How does a protein grip a surface where greasy side chains lie right beside charged ones? The site considered here, on the anti-anti-sigma factor of Amycolatopsis xylanica, offers valines, leucines and alanines on helices, with an aspartate and arginines close by. A binder has to cover the nonpolar patches without leaving polar groups cut off from both water and a partner.

The target sequence is: MDFTMTKTEQAGIEVLTVIGDIDALSVTEFAEIVSAAVESTCDRPVKAFVLDMNSVSFCSVGGLDVLLTAQRKARSAGVHMAVTAGTPVMDRVLTLADPARTVAAYSDREHAVRQCALTTSMV

The binder is a nanobody, which starts as: QVQLVESGGGLVQAGGSLRLSCAASGFTFRDYYVHWYRQAPGKEREWVAAIYIRSGFTHYADSVKGRFTISRDNAKNTVYLQMNSLKPEDTAVYYCNVLVDDEGREYYEYWGQGTQVTVSS

A model of the two together, with the target as the first chain:
């Protein structure tokens, strides 16, 4: 099982859309993509991006670790990572793995983009 | 049959140290999280720390960062919480929690019975 990722831009905010499964076969590639997104966003004028996971069918506990690790890296780099988790799968997994709510999660892409824009304009 | 057994709790003076253990048995999962939670009387359960068993990556609540260290011994199927510079507000029952997935279907949590930590001033 695997996933695809597409990159778009909405209202000046980069959006990475993930479609499919994050499991033992795909989690390493997922980690590389998310880490690269944090690093590349560091070099952009707008220090925020959206990871749209509303088309993810399953996210293993390894995929959860990628999100938590990426959130820590993003915070250290001054990057705002907003994750969409409006499906039962993603909502449940973040509730279980991120009880401190360290990952900024939103139900839909529009809300996540708006929050990214607000966060960066306040600077 | 999944079993989680916490140990190492007790009474300690403020500024002291304790090491908690969570020994896991009865499952064959190789890909799971271990969380430590704590609950003081009359308060909601609070997350403390986590370790992803496969990678050894650790995560901490801000209230314990720099004072607590979570670690693992995979040969013993045991996770530890080293608690240094203890404060009276660390007084709580500490619970070990295992989070697993069944490779594409569901997530499962398993809980230990808890171990009491009491920090006197």
């Amino acid at each position: 099982m695997d996933f695809t990722m597409t990159k778009t831009e909405q209202a000046g905010i980069e959006v990475l859309t993930v479609i499919g499964d994050i499991d033992a076969l795909s989690v390493t590639e997922f980690a590389e993509i998310v880490s690269a997104a944090v690093e590349s966003t560091c070099d952009r004028p707008v220090k925020a991006f959206v990871l749209d996971m509303n088309s993810v069918s399953f996210c293993s506990v390894g995929g959860l670790d990628v999100l938590l690790t990426a959130q820590r890296k993003a915070r250290s780099a001054g990057v705002h990572m907003a994750v969409t988790a409006g499906t039962p799968v993603m909502d449940r997994v973040l509730t279980l793995a991120d009880p401190a709510r360290t990952v900024a999660a939103y139900s839909d892409r529009e809300h996540a983009v708006r929050q990214c824009a607000l966060t960066t304009s306040m600077v | 049959q999944v079993q989680l057994v916490e140990s190492g709790g007790g009474l300690v003076q403020a500024g002291g140290s304790l090491r908690l253990s969570c020994a896991a048995s009865g499952f064959t999962f190789r890909d799971y999280y271990v969380h430590w939670y704590r609950q003081a009387p009359g308060k909601e359960r609070e997350w403390v720390a986590a370790i992803y068993i496969r990678s050894g990556f650790t995560h901490y609540a801000d209230s314990v960062k720099g004072r607590f260290t979570i670690s693992r011994d995979n040969a013993k199927n045991t996770v530890y919480l080293q608690m240094n510079s203890l404060k009276p507000e660390d007084t709580a029952v500490y619970y070990c929690n295992v989070l697993v997935d069944d490779e594409g279907r569901e997530y499962y949590e398993y809980w230990g019975q808890g171990t009491q930590v009491t920090v006197s001033s």

Nothing here has been measured, and both the structures and the effects of mutations are computed predictions. Residues are numbered sequentially along each chain, not by an antibody scheme.

At the start, the nanobody's Y33 in CDR1 and Y52 and F57 in CDR2 gather around target D65. From CDR3, L99, D101 and Y107 reach a patch that includes target F58, V61 and L96. Each mutant is made from the best design so far and compared with it.

The first mutant carries V100F in CDR3, and it ranks about the same as the start. The valine only grazes target V61, and the much larger phenylalanine does no more. Extra nonpolar bulk seems to offer little when it finds nothing to cover, and the starting design stays.

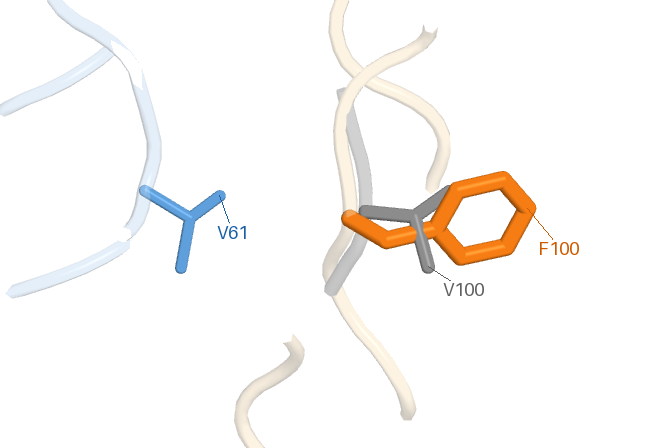
V100F beside target V61, with the old side chain in gray, the new one in orange and the target in blue. Throughout, dashed lines are the polar contacts of just the one model drawn; the text follows the consensus of the predictions, so the two can differ.

Pairing H35W in CDR1 with R54V in CDR2 is predicted to diminish binding. Tryptophan keeps the histidine's contact with target A97 and extends to target P99, while position 54 has no lasting contact as either arginine or valine. These contacts do not explain the decline, and neither mutation is kept.

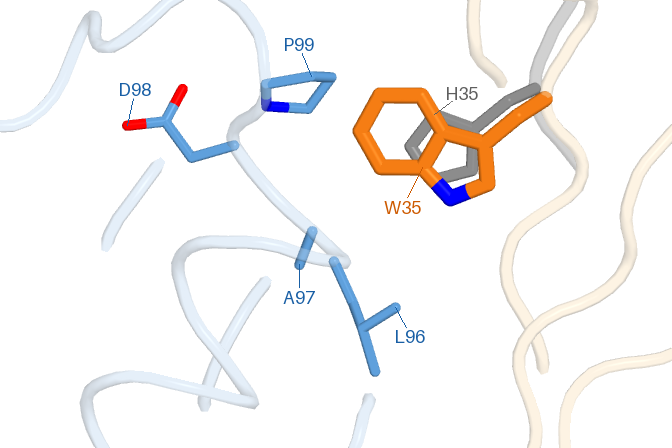
H35W with target L96, A97, D98 and P99.

Y52F, in CDR2, is predicted to boost binding greatly. Both rings lie against target V61, G62 and D65, and they differ only by a hydroxyl. Nearby, the nanobody's Y33 moves its hydrogen bond from the side chain of target D65 to its backbone and gains contact with target A97, while the nanobody's H59 leaves target L68. A plausible reading is that the hydroxyl is costly to bury here and that the neighbors settle better without it. This mutant becomes the best design so far.

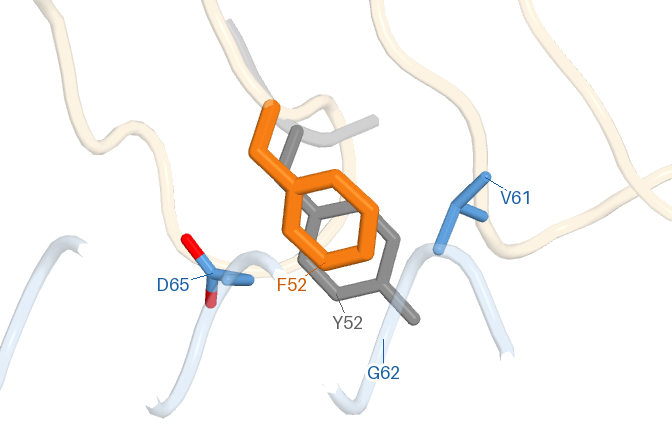
Y52F next to target V61, G62 and D65.

The next mutant combines F57L in CDR2 with E106D in CDR3 and ranks lower. The nanobody's F57 now rests on target L68, T69 and R72, and leucine reaches the same three. D106 forms a salt bridge with target R92, where the glutamate has no stable partner. A new charge pair is thus no guarantee of improvement, perhaps because water competes for both charges. Both mutations are dropped.

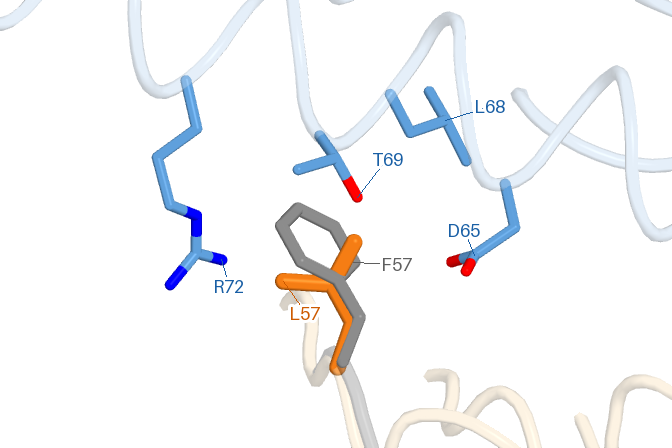
F57L among target D65, L68, T69 and R72.

On its own, F57Y is expected to hurt. Tyrosine holds on to target T69 but loses the phenylalanine's contacts with L68 and R72, although the nanobody's H59 returns to that leucine. The hydroxyl may force the ring to sit differently in order to stay solvated. F57 remains.

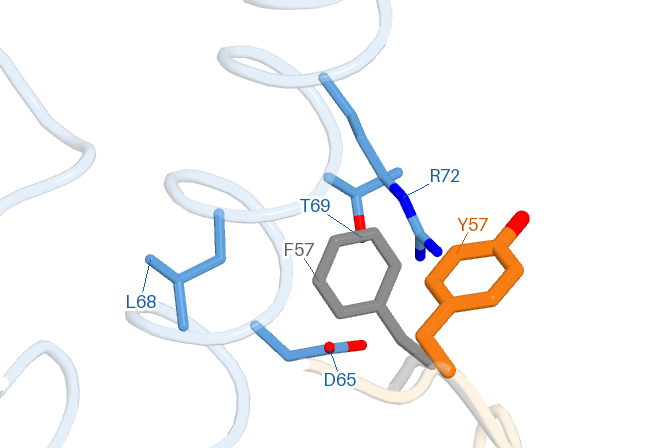
F57Y with target D65, L68, T69 and R72.

Two CDR3 mutations, V100P and Y107L, are together predicted to be severely damaging. Y107 lies against target F58, R92, V93 and L96 and donates or accepts a hydrogen bond at the backbone of target C59. Leucine gives up F58 and C59, while gaining a backbone hydrogen bond to R92. Proline, like valine, hardly meets target V61, yet the neighboring nanobody residue D101 loses target F58 and S60. Proline's rigid backbone may distort the loop, but the two effects cannot be separated, and the pair is discarded.

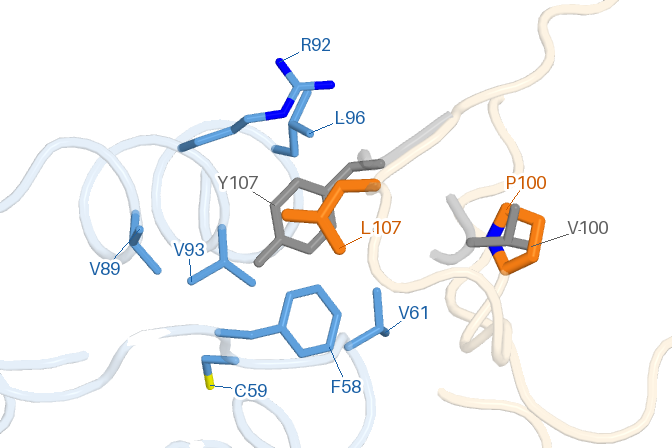
Y107L and V100P with target F58, C59, V61, V89, R92, V93 and L96.

L99I in CDR3 is predicted to be tolerated, without a gain. Leucine touches target V61, L96 and A97, whereas isoleucine keeps only L96, and the nanobody's Y33 picks up target L64. The exact shape of this side chain appears to matter little, and leucine stays.

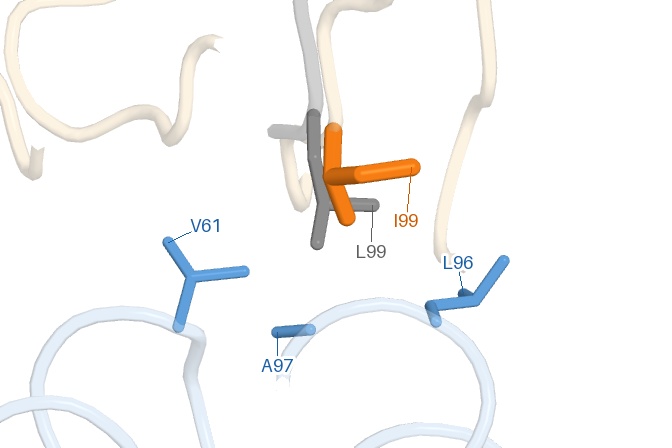
L99I near target V61, L96 and A97.

With F57L and Y107G together, the ranking is essentially unchanged. L57 again meets target L68, T69 and R72. Glycine loses everything the tyrosine side chain provides and makes only a backbone hydrogen bond to target R92. Elsewhere, new hydrogen bonds join the nanobody's H35 to the backbone of target L96 and its H59 to target R72, which may compensate. Despite its many contacts, the ring at 107 looks dispensable in this setting. The mutant is not adopted.

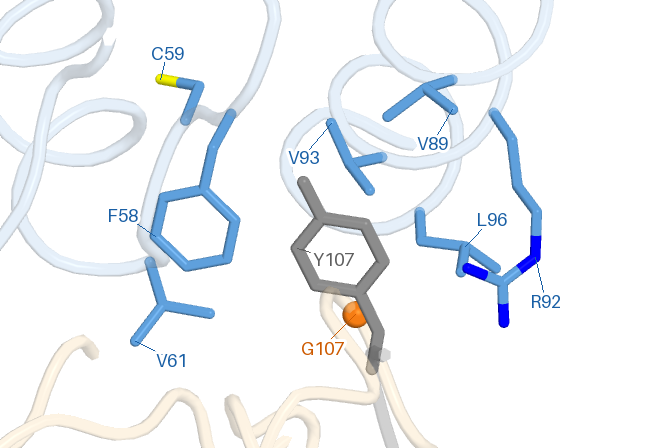
Y107G with target F58, C59, V61, V89, R92, V93 and L96.

Y33F in CDR1, made alongside V100G in CDR3, is expected to help. Phenylalanine gives up the hydrogen bond to the backbone of target D65, but still covers target V61, D65, L68 and A97 and adds L64. Glycine remains at the fringe of target V61, and the nanobody's Y107 slips off target L96. A purely nonpolar ring may suit this leucine-rich patch, though a more flexible CDR3 could also contribute. Both mutations join Y52F in the best design so far.

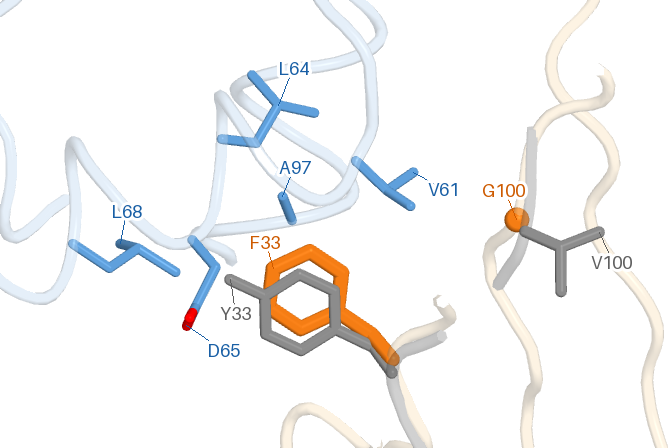
Y33F and V100G with target V61, L64, D65, L68 and A97.

A mutant with T58I in CDR2 and L99V in CDR3 ranks neither better nor worse. Nanobody position 58 bonds to target R72 through the backbone, which isoleucine does just as threonine does. The shorter V99 keeps target L96 but loses A97, while the nanobody's Y107 regains target R92 and L96. These exchanges seem to balance, and neither mutation is carried forward.

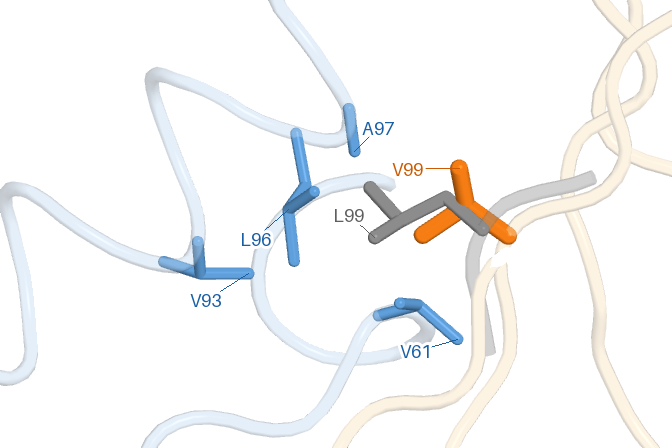
L99V beside target V61, V93, L96 and A97.

Combining F29T in CDR1 with S55T in CDR2 is predicted to be advantageous. T55 preserves the serine's hydrogen bond to target D65 and, with its extra methyl group, also nestles against that residue. Position 29 makes no persistent contact before or after. The snugger fit at 55 is the visible explanation, but an indirect effect of T29 on CDR1 cannot be excluded. The best design so far takes on both.

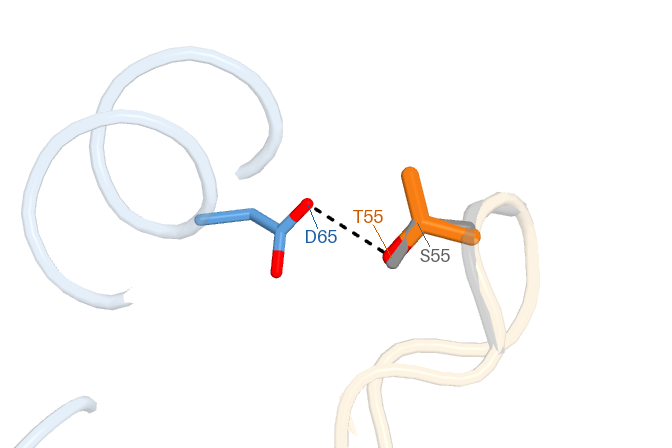
S55T next to target D65.

H35Y in CDR1 plus T55R in CDR2 ranks worse. Tyrosine still touches target A97 and P99, but its hydrogen bond goes to the backbone of A97 instead of L96, and the nanobody's F33 loses its own contact with A97. Arginine forms a salt bridge with target D65 and a hydrogen bond with T69. Attractive as these look, the larger residues may crowd their neighbors, and a long arginine is costly to immobilize. H35 and T55 are retained.

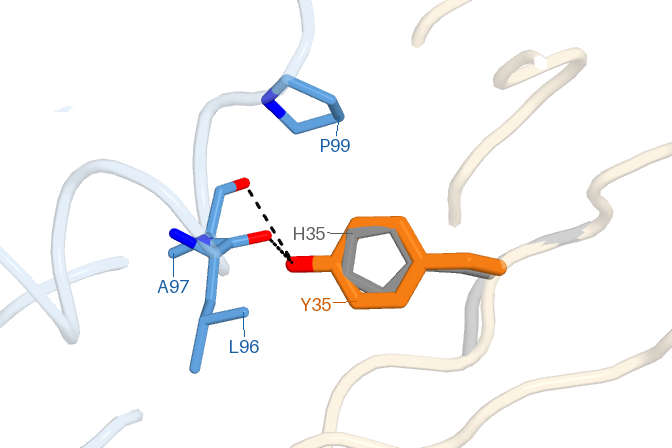
H35Y with target L96, A97 and P99.

G100R in CDR3 is predicted to be neutral. Arginine, like glycine, merely brushes target V61, and the nanobody's L99 regains contact with that valine. Such different residues faring alike suggests that this side chain has little part in the interface. Glycine stays.

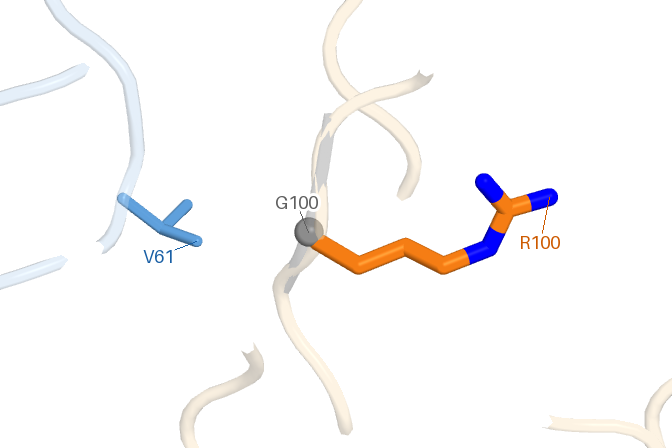
G100R near target V61.

The CDR3 pair D101P and E103D is predicted to diminish binding sharply. D101 fits against target F58, S60 and V61 and hydrogen-bonds to the backbone of V61, all of which proline loses. Position 103 loses its faint touch on target D23, A24 and F58. The nanobody's D102 takes over much of D101's role, but its Y107 and E109 let go of target V89 and L96, respectively. The loop appears to shift at a price to supply a substitute aspartate, though the blame cannot be fixed on one mutation. Neither is kept.

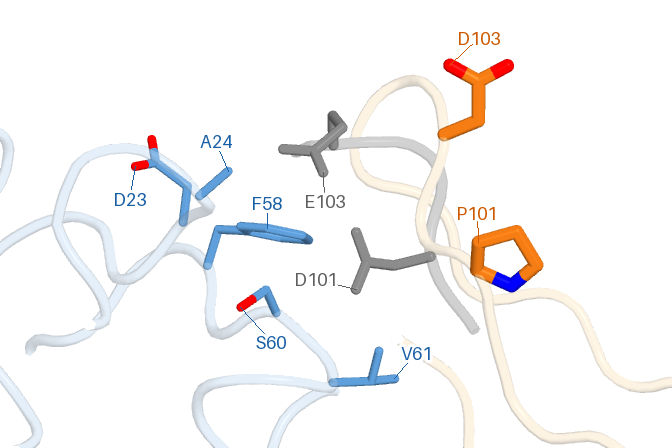
D101P and E103D with target D23, A24, F58, S60 and V61.

L99F leaves the ranking about where it is. Phenylalanine adds target V61, L64 and V93 to the leucine's L96 and A97. Meanwhile, the nanobody's Y107 loses packing against target C59 and V89, and its E109 leaves target L96. One residue's gain seems to be its neighbors' loss, so L99 remains.

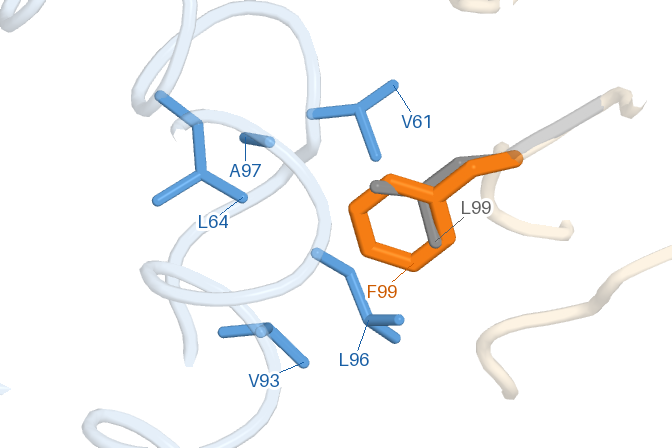
L99F among target V61, L64, V93, L96 and A97.

Back in CDR2, F52N is expected to hurt. Asparagine keeps contact with target D65 but no longer covers V61 and G62. A glycine leaves a flat spot on a helix that a ring can lie against, and a small polar amide is probably a poor substitute. F52 is retained.

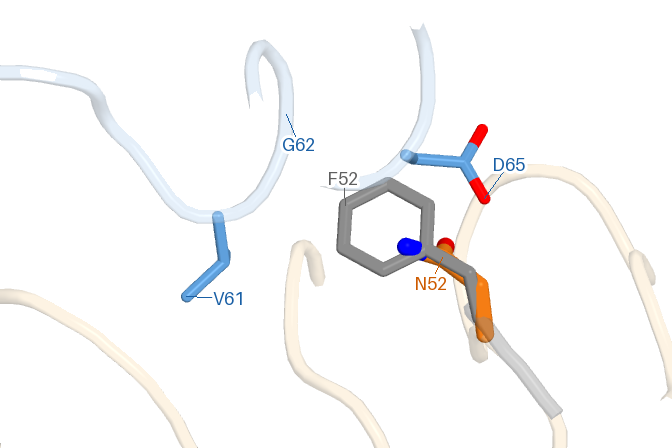
F52N beside target V61, G62 and D65.

F57L, now made alone, ranks lower than the best design so far. In this background leucine reaches target T69 and R72 but not L68, which the nanobody's H59 touches instead. Leucine probably covers this stretch of helix less fully than a ring does, a cost that other adjustments may have masked in the earlier pairing with Y107G. The mutation is set aside.

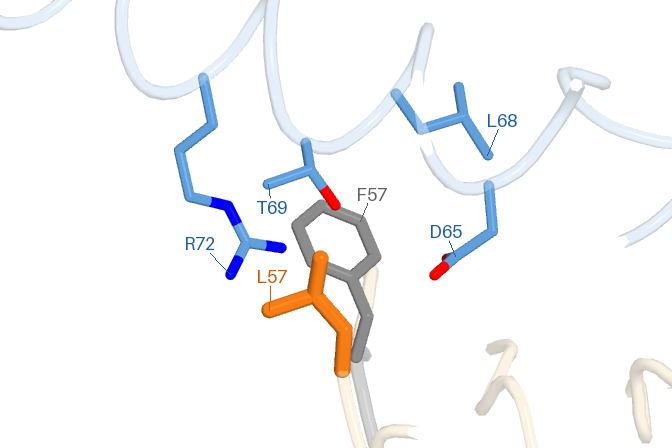
F57L with target D65, L68, T69 and R72.

At the same position, F57V is predicted to be damaging. The short valine only skims target D65, T69 and R72, and the nanobody's H35 loses its hydrogen bond to the backbone of target L96. Its H59 again moves onto target L68, apparently without making up for the missing ring. Phenylalanine stays.

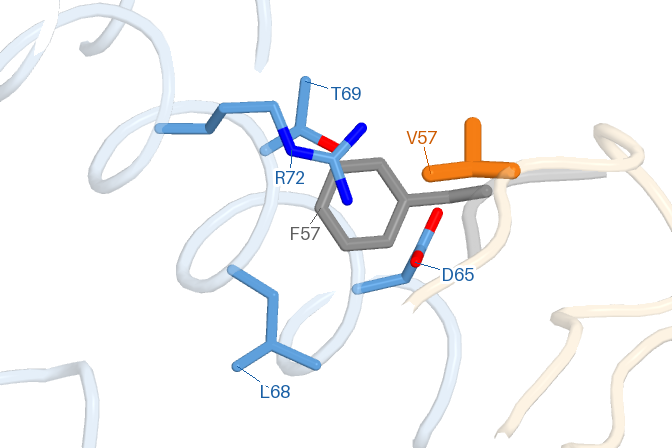
F57V near target D65, L68, T69 and R72.

The best design overall carries F29T, Y33F, Y52F, S55T and V100G. It ranks far higher than the start, and its interface is predicted with confidence.

Its sequence is: QVQLVESGGGLVQAGGSLRLSCAASGFTTRDYFVHWYRQAPGKEREWVAAIFIRTGFTHYADSVKGRFTISRDNAKNTVYLQMNSLKPEDTAVYYCNVLGDDEGREYYEYWGQGTQVTVSS

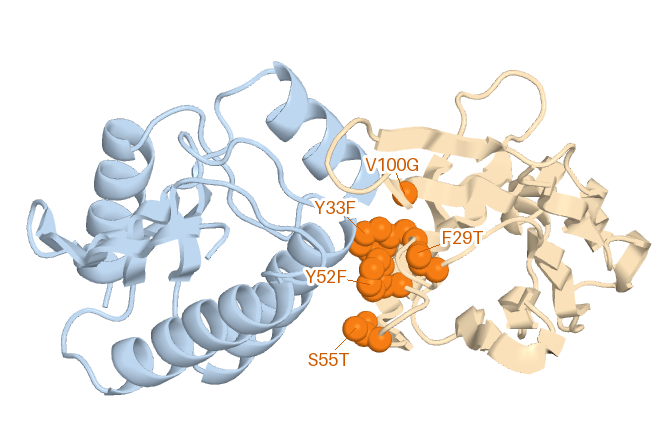
The whole final complex, with the target in pale blue, the nanobody in pale orange and the side chains that differ from the start as orange spheres.

Against this target, the predictions favor phenylalanines at nanobody positions 33, 52 and 57, lining the target helix from V61 to R72. Single mutations support this at 52 and 57, where both tyrosine and the smaller residues tried rank lower. The evidence at 33 comes only from a pair, as does that for a compact hydrogen-bonding threonine at 55, facing target D65.

The favored design also keeps the nanobody's H35 against target L96, A97 and P99, and its D101 bonded to the backbone of target V61. Nanobody position 99 accepts a range of nonpolar side chains, position 100 accepts residues as different as glycine and arginine, and Y107 makes broad contact without appearing indispensable. The predictions argue against proline at 100 or 101, since the steepest declines both include one, and they give no support to adding salt bridges for their own sake. They favor close nonpolar coverage of the helix, with small polar groups placed where the target offers them a partner.